Student: One tyrosine stands out on this target, a CheC-like protein domain from Betaproteobacteria: it is the only one in a patch made mostly of leucine, isoleucine and valine. I want to know what a 75-residue minibinder needs in order to sit there. These are the sequences.
Target: MQLTPAQHDALSEIANIGASRSAKQLSMLLDDEIHLSVPEVAIVSVAELPGAIGVAVTDDVACVYQDMSGCLTGKARLIFHTHESRMLVQMLVGSVHVLSGISMQIYEHEAMKELGNIIISVCISTMTDMLGKETRLAIPMYCEGVFEEIIEEDSGNAGVLVMKTALTAGRRGISGALIVTLSLPDIIDLLKSLDNFLAGCADQQETK
Starting design: MTNREIVEELYERYKDVNPPKLLFFLLVLVAAGYSKEEIIRILDEVSEEDRDKIIERYRREKGDSFLGLLRILED

Predicted structure:
Amino acid sequence: MQLTPAQHDALSEIANIGASRSAKQLSMLLDDEIHLSVPEVAIVSVAELPGAIGVAVTDDVACVYQDMSGCLTGKARLIFHTHESRMLVQMLVGSVHVLSGISMQIYEHEAMKELGNIIISVCISTMTDMLGKETRLAIPMYCEGVFEEIIEEDSGNAGVLVMKTALTAGRRGISGALIVTLSLPDIIDLLKSLDNFLAGCADQQETK
Amino acid sequence: MTNREIVEELYERYKDVNPPKLLFFLLVLVAAGYSKEEIIRILDEVSEEDRDKIIERYRREKGDSFLGLLRILED
Repeated sequence: MQLTPAQHDALSEIANIGASRSAKQLSMLLDDEIHLSVPEVAIVSVAELPGAIGVAVTDDVACVYQDMSGCLTGKARLIFHTHESRMLVQMLVGSVHVLSGISMQIYEHEAMKELGNIIISVCISTMTDMLGKETRLAIPMYCEGVFEEIIEEDSGNAGVLVMKTALTAGRRGISGALIVTLSLPDIIDLLKSLDNFLAGCADQQETK
Repeated sequence: MTNREIVEELYERYKDVNPPKLLFFLLVLVAAGYSKEEIIRILDEVSEEDRDKIIERYRREKGDSFLGLLRILED
């Protein structure tokens, strides 16, 4: 299933709003200027996912995930290569907060869950609010592992919404991807909702 | 005793119970103003499941988070 140019532009605008809101919330939390790049968006098959996000199936990744329920049912995942997630955690935690005798792995677990919860919740709620698709997110979970094993349960008749972005603070950029695995019927429903959104925007602009 | 010293000591003492949530839980209790002795009593009496409930209640009431709570370690 591929996006039309109009659908792609609408999804890109929605994703950019979500990214901007996420960056604002992160900046307030960290008392620092955090930016998220304009997301690159696509809808791909699970087989196409490695190429779309630049993650080989054998790569080690860090993943924050939340199950979705309601109008859209599926799983949202925020994915970073493990080496980039380590740098990201160091940036988020800050050296002055590292306690003696406590492994950085403990910090990684909590810091990544918080980061993922903010980005996933804000991006998903932005999309679902704008498209009128009431959707709930479960508690965030964190794992590390080989990418193939992490997406193994997503095999089959499913589509993946991809929002690829980079998080920057100062001069350092760390690339990540928000992926949302949905059933094919839910993908079709999402595309219909995008078309309805586009029709609503055109009507409002013509009225003024 | 500093917040950092309290957290480091109590983490070492209790780390075998539930290490990932233990740090967050300690930060929550210190931020709430409990003394070291009160925290020890809570850690000895409160189940792992109840720790999660306390953390979630704190998030709802204060709006603070793990990354935000780390600031209490700054003197």
The tyrosine is Y107. What touches it at the start?

Tutor: The binder's F66, on helix 5, and L23, on helix 2. Keep in mind that the structures and the verdicts alike are computed, drawn from how a structure prediction model scores each interface, and nothing here is measured. The starting design is the first incumbent.

Student: Take R4L+Y11W first, both on the binder's helix 1. How does that variant do?

Tutor: It is computed to be strongly unfavorable, so the incumbent stays. R4's side chain hydrogen-bonds to the backbone of the target's V96 and V98 and lies against L99, while Y11 rests on I102. With both changed, the model no longer places the binder reliably. Leucine cannot make R4's hydrogen bonds, which may be part of the reason; the share due to Y11W is unknown.

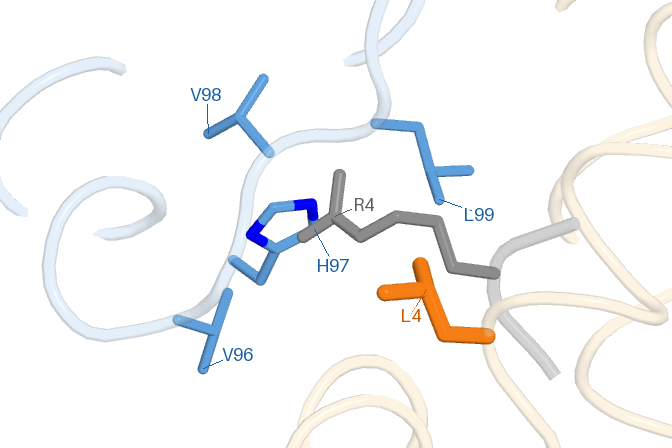
The R4L mutation, with the old side chain in gray, the new one in orange and the target's V96, H97, V98 and L99 in blue. Here and below, any dashes link polar atoms that lie close in one sampled model; the text goes by what most predictions agree on, which may be fewer bonds.

Student: What about E38R+E74K, on helix 3 and in the loop near the binder's C-terminus?

Tutor: Strongly unfavorable, by the same computation, and the incumbent is kept. E38 has no steady contact with the target, but E74 hydrogen-bonds to the target's H97 and sits against it. The variant has no dependable predicted placement. Lysine swaps a negative charge for a positive one beside that histidine, a likely but unproven cause.

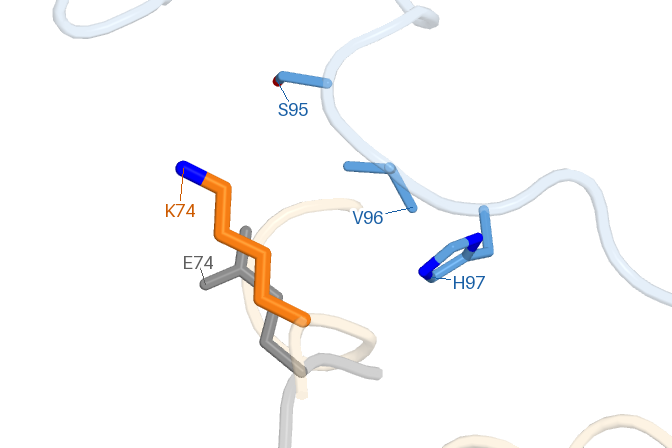
The E74K mutation near the target's S95, V96 and H97.

Student: Next is R4L+L67I, with L67 on helix 5.

Tutor: This pair is computed to be strongly unfavorable and is not carried forward. L67 is well buried in the incumbent, against the target's L29, L30, L92, V93, A111 and E114, and its backbone hydrogen-bonds to E114. Isoleucine is just as greasy but branches differently, so shape could matter there. R4L is present too, though, and the two effects cannot be separated.

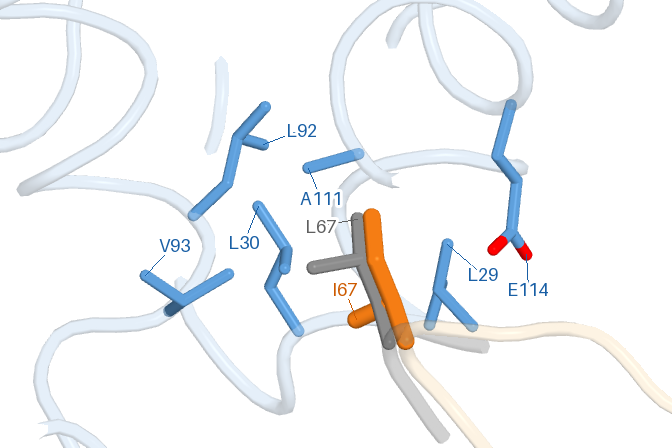
The L67I mutation among the target's L29, L30, L92, V93, A111 and E114.

Student: And Y11S+F66N?

Tutor: Computed to be strongly unfavorable; the incumbent is unchanged. Y11 covers the target's I102, and F66 covers Y107, E110 and A111 while its backbone hydrogen-bonds to E114. Both mutations replace an aromatic ring with a small polar group at a largely greasy surface, which probably explains why the predicted interface falls apart.

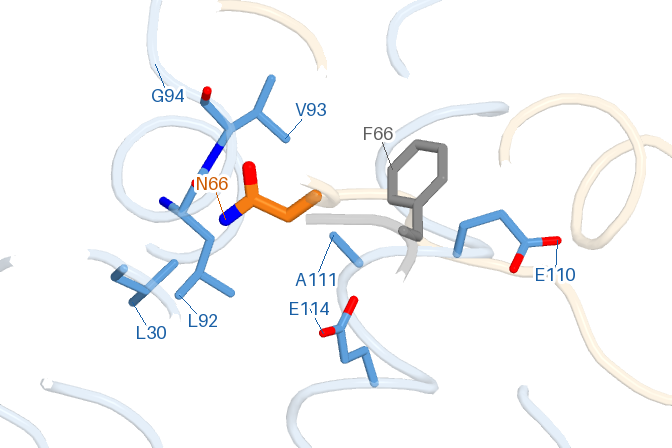
The F66N mutation, laid onto the earlier design's pose, near the target's L30, L92, V93, G94, E110, A111 and E114.

Student: Now two neighbors on helix 2, L23F+F24H.

Tutor: Together they are computed to be favorable, and this variant becomes the incumbent. L23 touches the target's I102, I106 and Y107; F23 keeps those and adds L99. F24 makes only slight contact with E110, whereas H24 hydrogen-bonds to it. A larger ring on the greasy patch and a polar group by the acid both make sense, but which one matters more is not shown. E8's packing against S100 is lost along the way.

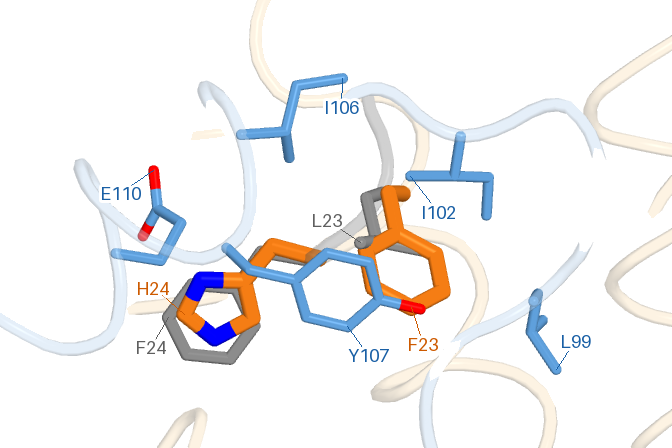
The L23F and F24H mutations beside the target's L99, I102, I106, Y107 and E110.

Student: On helix 5, what does F66I+R71N do to the new incumbent?

Tutor: It is computed to be strongly unfavorable, so L23F+F24H remains the design to beat. F66 still covers Y107, E110 and A111, and R71's side chain hydrogen-bonds to the backbone of the target's L30 and lies near D31. Isoleucine is greasy but has no ring, and asparagine has no positive charge to offer D31. Either loss could be to blame.

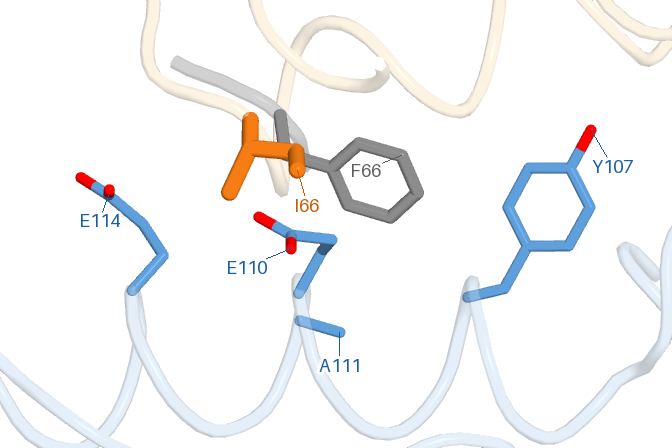
The F66I mutation near the target's Y107, E110, A111 and E114.

Student: Then L70H+R71L, one helix 5 residue after the other?

Tutor: Strongly unfavorable again in the computation, and dropped. L70 sits against the target's V93 and H97, where histidine is more polar than the leucine it replaces. R71L, for its part, removes the charge near D31 and the hydrogen bond to L30's backbone. The model finds no trustworthy arrangement for the pair.

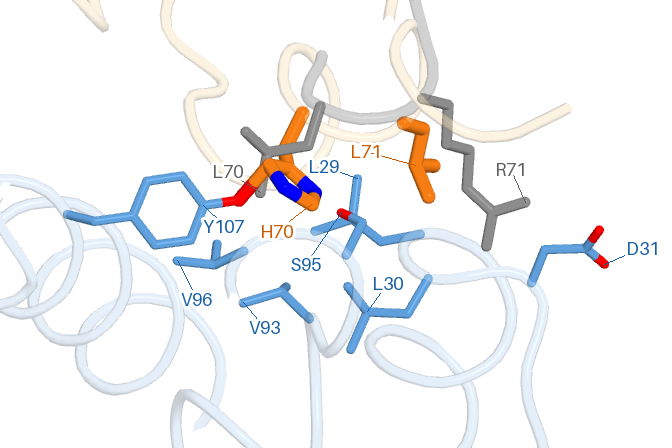
The L70H and R71L mutations with the target's L29, L30, D31, V93, S95, V96 and Y107.

Student: F66M+L70M keeps both positions greasy. What is the verdict?

Tutor: The variant is computed to be strongly unfavorable, and the incumbent holds. Methionine is nonpolar, like the residues it replaces against Y107, A111 and V93, so greasiness alone does not seem to be enough. The missing ring at 66 is a plausible reason, though L70M may contribute.

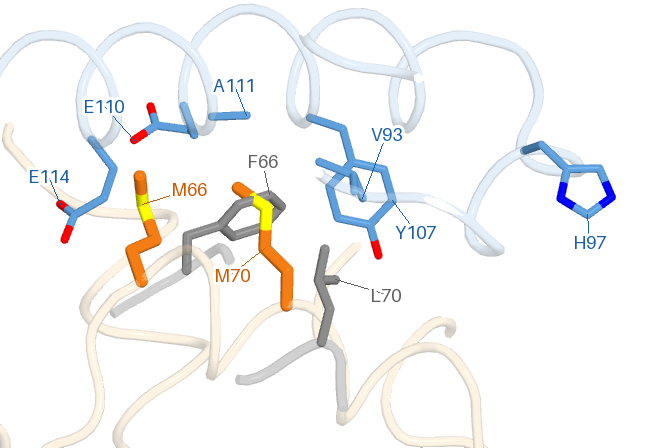
The F66M and L70M mutations around the target's V93, H97, Y107, E110, A111 and E114.

Student: How about F66K+R71W?

Tutor: Computed to be strongly unfavorable, and set aside. A lysine at 66 might be expected to like the target's E110 and E114, but it gives up the ring that covers Y107 and A111. R71W meanwhile takes the positive charge away from D31. The pair leaves no reliable predicted interface.

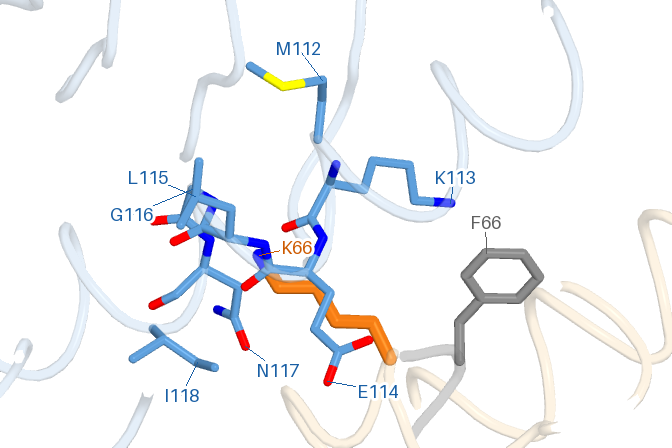
The F66K mutation, laid onto the earlier design's pose, with the target's M112, K113, E114, L115, G116, N117 and I118.

Student: L67W+E74N is next, at the middle and the end of the C-terminal contact region.

Tutor: It is computed to be strongly unfavorable; nothing changes in the incumbent. L67 is surrounded by the target's L29, L30, L92, A111 and E114, and tryptophan is much bulkier, so it may simply not fit. E74N also removes the acid that hydrogen-bonds to H97, so the blame cannot be assigned.

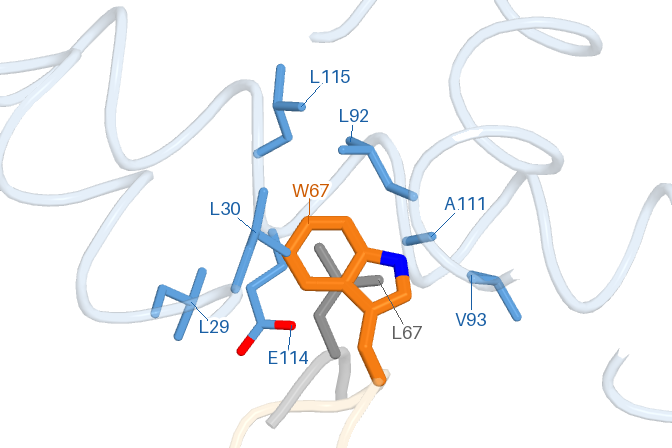
The L67W mutation among the target's L29, L30, L92, V93, A111, E114 and L115.

Student: And R4K+F66A?

Tutor: This one is computed to be strongly unfavorable and goes no further. R4K keeps the positive charge where R4 hydrogen-bonds to V96's backbone and touches L99. F66A strips away nearly all of the side chain that covers Y107, E110 and A111. That loss of ring and bulk is the likelier culprit, but no variant tests R4K alone.

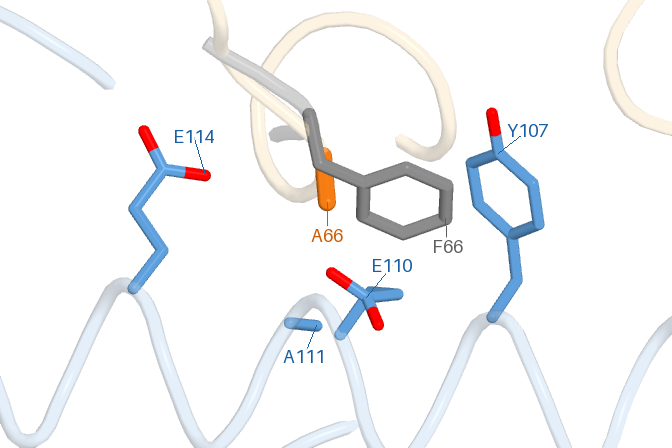
The F66A mutation near the target's Y107, E110, A111 and E114.

Student: Try S65G+R71K, with S65 in the loop just before helix 5.

Tutor: The pair is computed to be favorable and becomes the incumbent. S65 hydrogen-bonds to the target's E114, and G65 hardly meets it, so a contact is actually given up. K71 hydrogen-bonds to L29's backbone, where R71 used L30's. Lysine keeps the positive charge near D31, which may be why it is tolerated, but the contacts do not explain the gain.

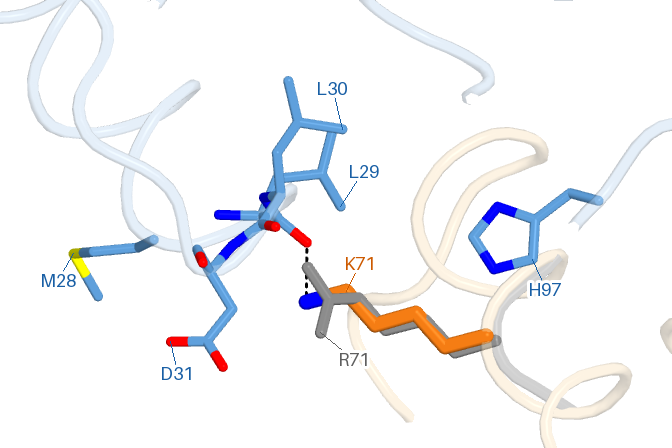
The R71K mutation beside the target's M28, L29, L30, D31 and H97.

Student: R51W+D64I changes helix 4 and that same loop. What happens?

Tutor: It is computed to be favorable, and it takes over as the incumbent. Neither position has a steady target contact before or after. Elsewhere, E8 hydrogen-bonds to S100's backbone and packs against S100, and P20 reaches I106, while L67 lets go of L29. How these two mutations would bring that about is not clear from the contacts.

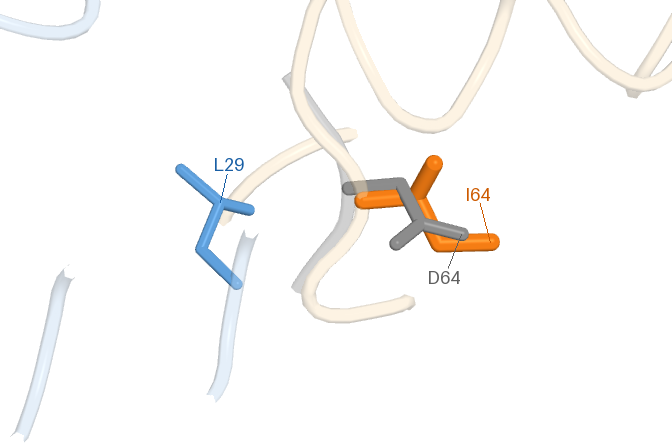
The D64I mutation, with the target's L29 drawn.

Student: Back to helix 2 with F23I+H24E.

Tutor: That is computed to be strongly unfavorable, and F23 and H24 stay. F23 covers the target's L99, I102, I106 and Y107, and isoleucine has no ring to do so. H24 hydrogen-bonds to E110, whereas E24 would put one negative charge beside another. Each is a reasonable suspect, and the variant does not tell them apart.

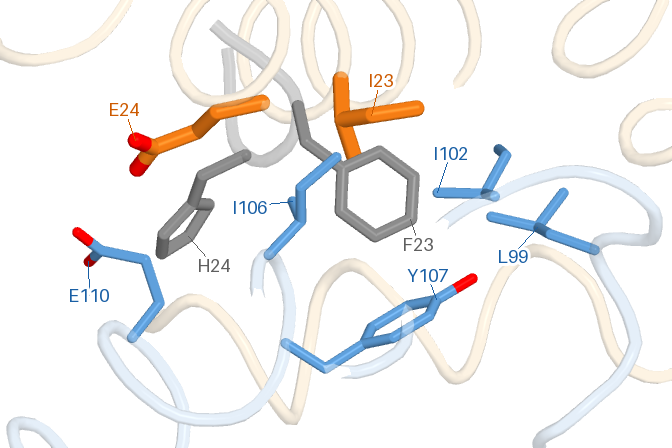
The F23I and H24E mutations near the target's L99, I102, I106, Y107 and E110.

Student: V7I+S47T looks gentle. Does it matter?

Tutor: It is computed to be neutral, so the incumbent is retained. I7 touches the target's L99 just as V7 does, and residue 47, in a loop, has no steady contact in either form. L73 gains a contact with H97, without a visible benefit. Swapping one greasy branched side chain for another appears to change little.

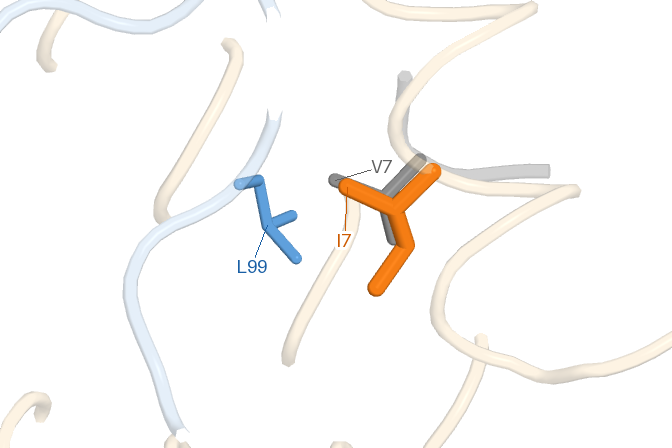
The V7I mutation against the target's L99.

Student: And G65R+F66R?

Tutor: Computed to be strongly unfavorable, and rejected. G65 scarcely meets E114, while F66 covers Y107, E110 and A111. Two arginines bring positive charge toward the acids, yet the predicted interface is lost, perhaps because F66's ring goes with it.

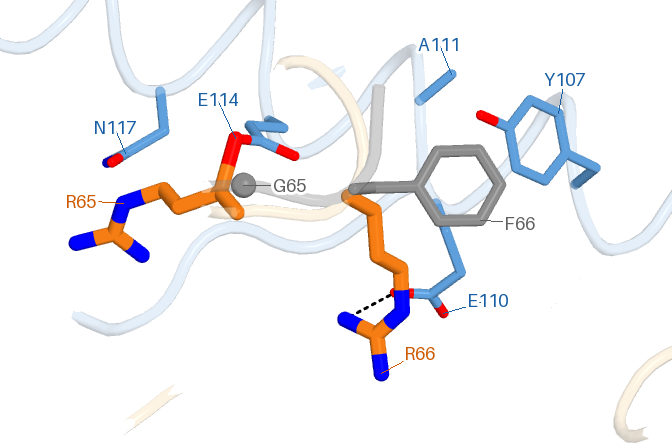
The F66R and G65R mutations near the target's Y107, E110, A111, E114 and N117.

Student: Which design is best overall, then?

Tutor: The one that carries L23F+F24H, S65G+R71K and R51W+D64I. Against the starting design it is computed to be strongly favorable, with a confidently predicted interface, though whether it really binds is unknown.
Final design: MTNREIVEELYERYKDVNPPKLFHFLLVLVAAGYSKEEIIRILDEVSEEDWDKIIERYRREKGIGFLGLLKILED

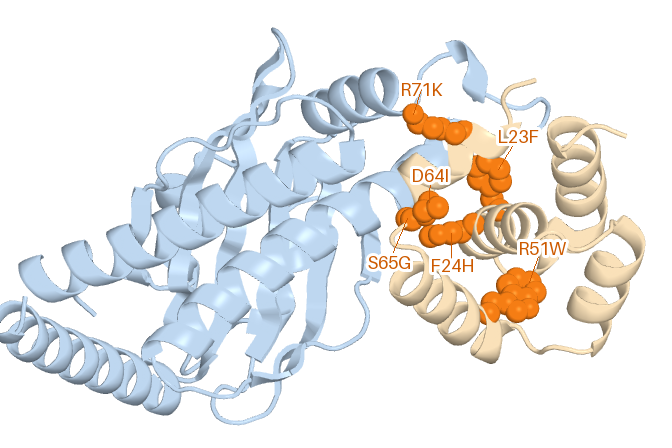
The whole final complex, with the target in pale blue, the binder in pale orange and the side chains that differ from the start as orange spheres.

Student: So what does this target want from a binder?

Tutor: The predictions favor three binder helices sharing the work. On helix 5, they favor an aromatic ring at 66 over Y107 and A111: N, I, M, K, A and R all fail there, though always alongside another mutation. They favor leucine at 67 and 70, where I and W, and H and M, fail in pairs. At 71 a positive charge near D31 looks useful, since K is accepted while N, L and W are not. At 74 an acid beside H97 seems best kept.

On helix 2, the predictions favor phenylalanine at 23 on the L99, I102, I106 and Y107 patch, and histidine at 24 by E110, with a second acid there best avoided. On helix 1, arginine at 4 is the safe choice, as L and K appear only in failed pairs; 7 accepts valine or isoleucine against L99; and tyrosine at 11 covers I102, with W and S untested on their own. Above all, avoid trading the ring at 66 for charge, even with E110 and E114 so close.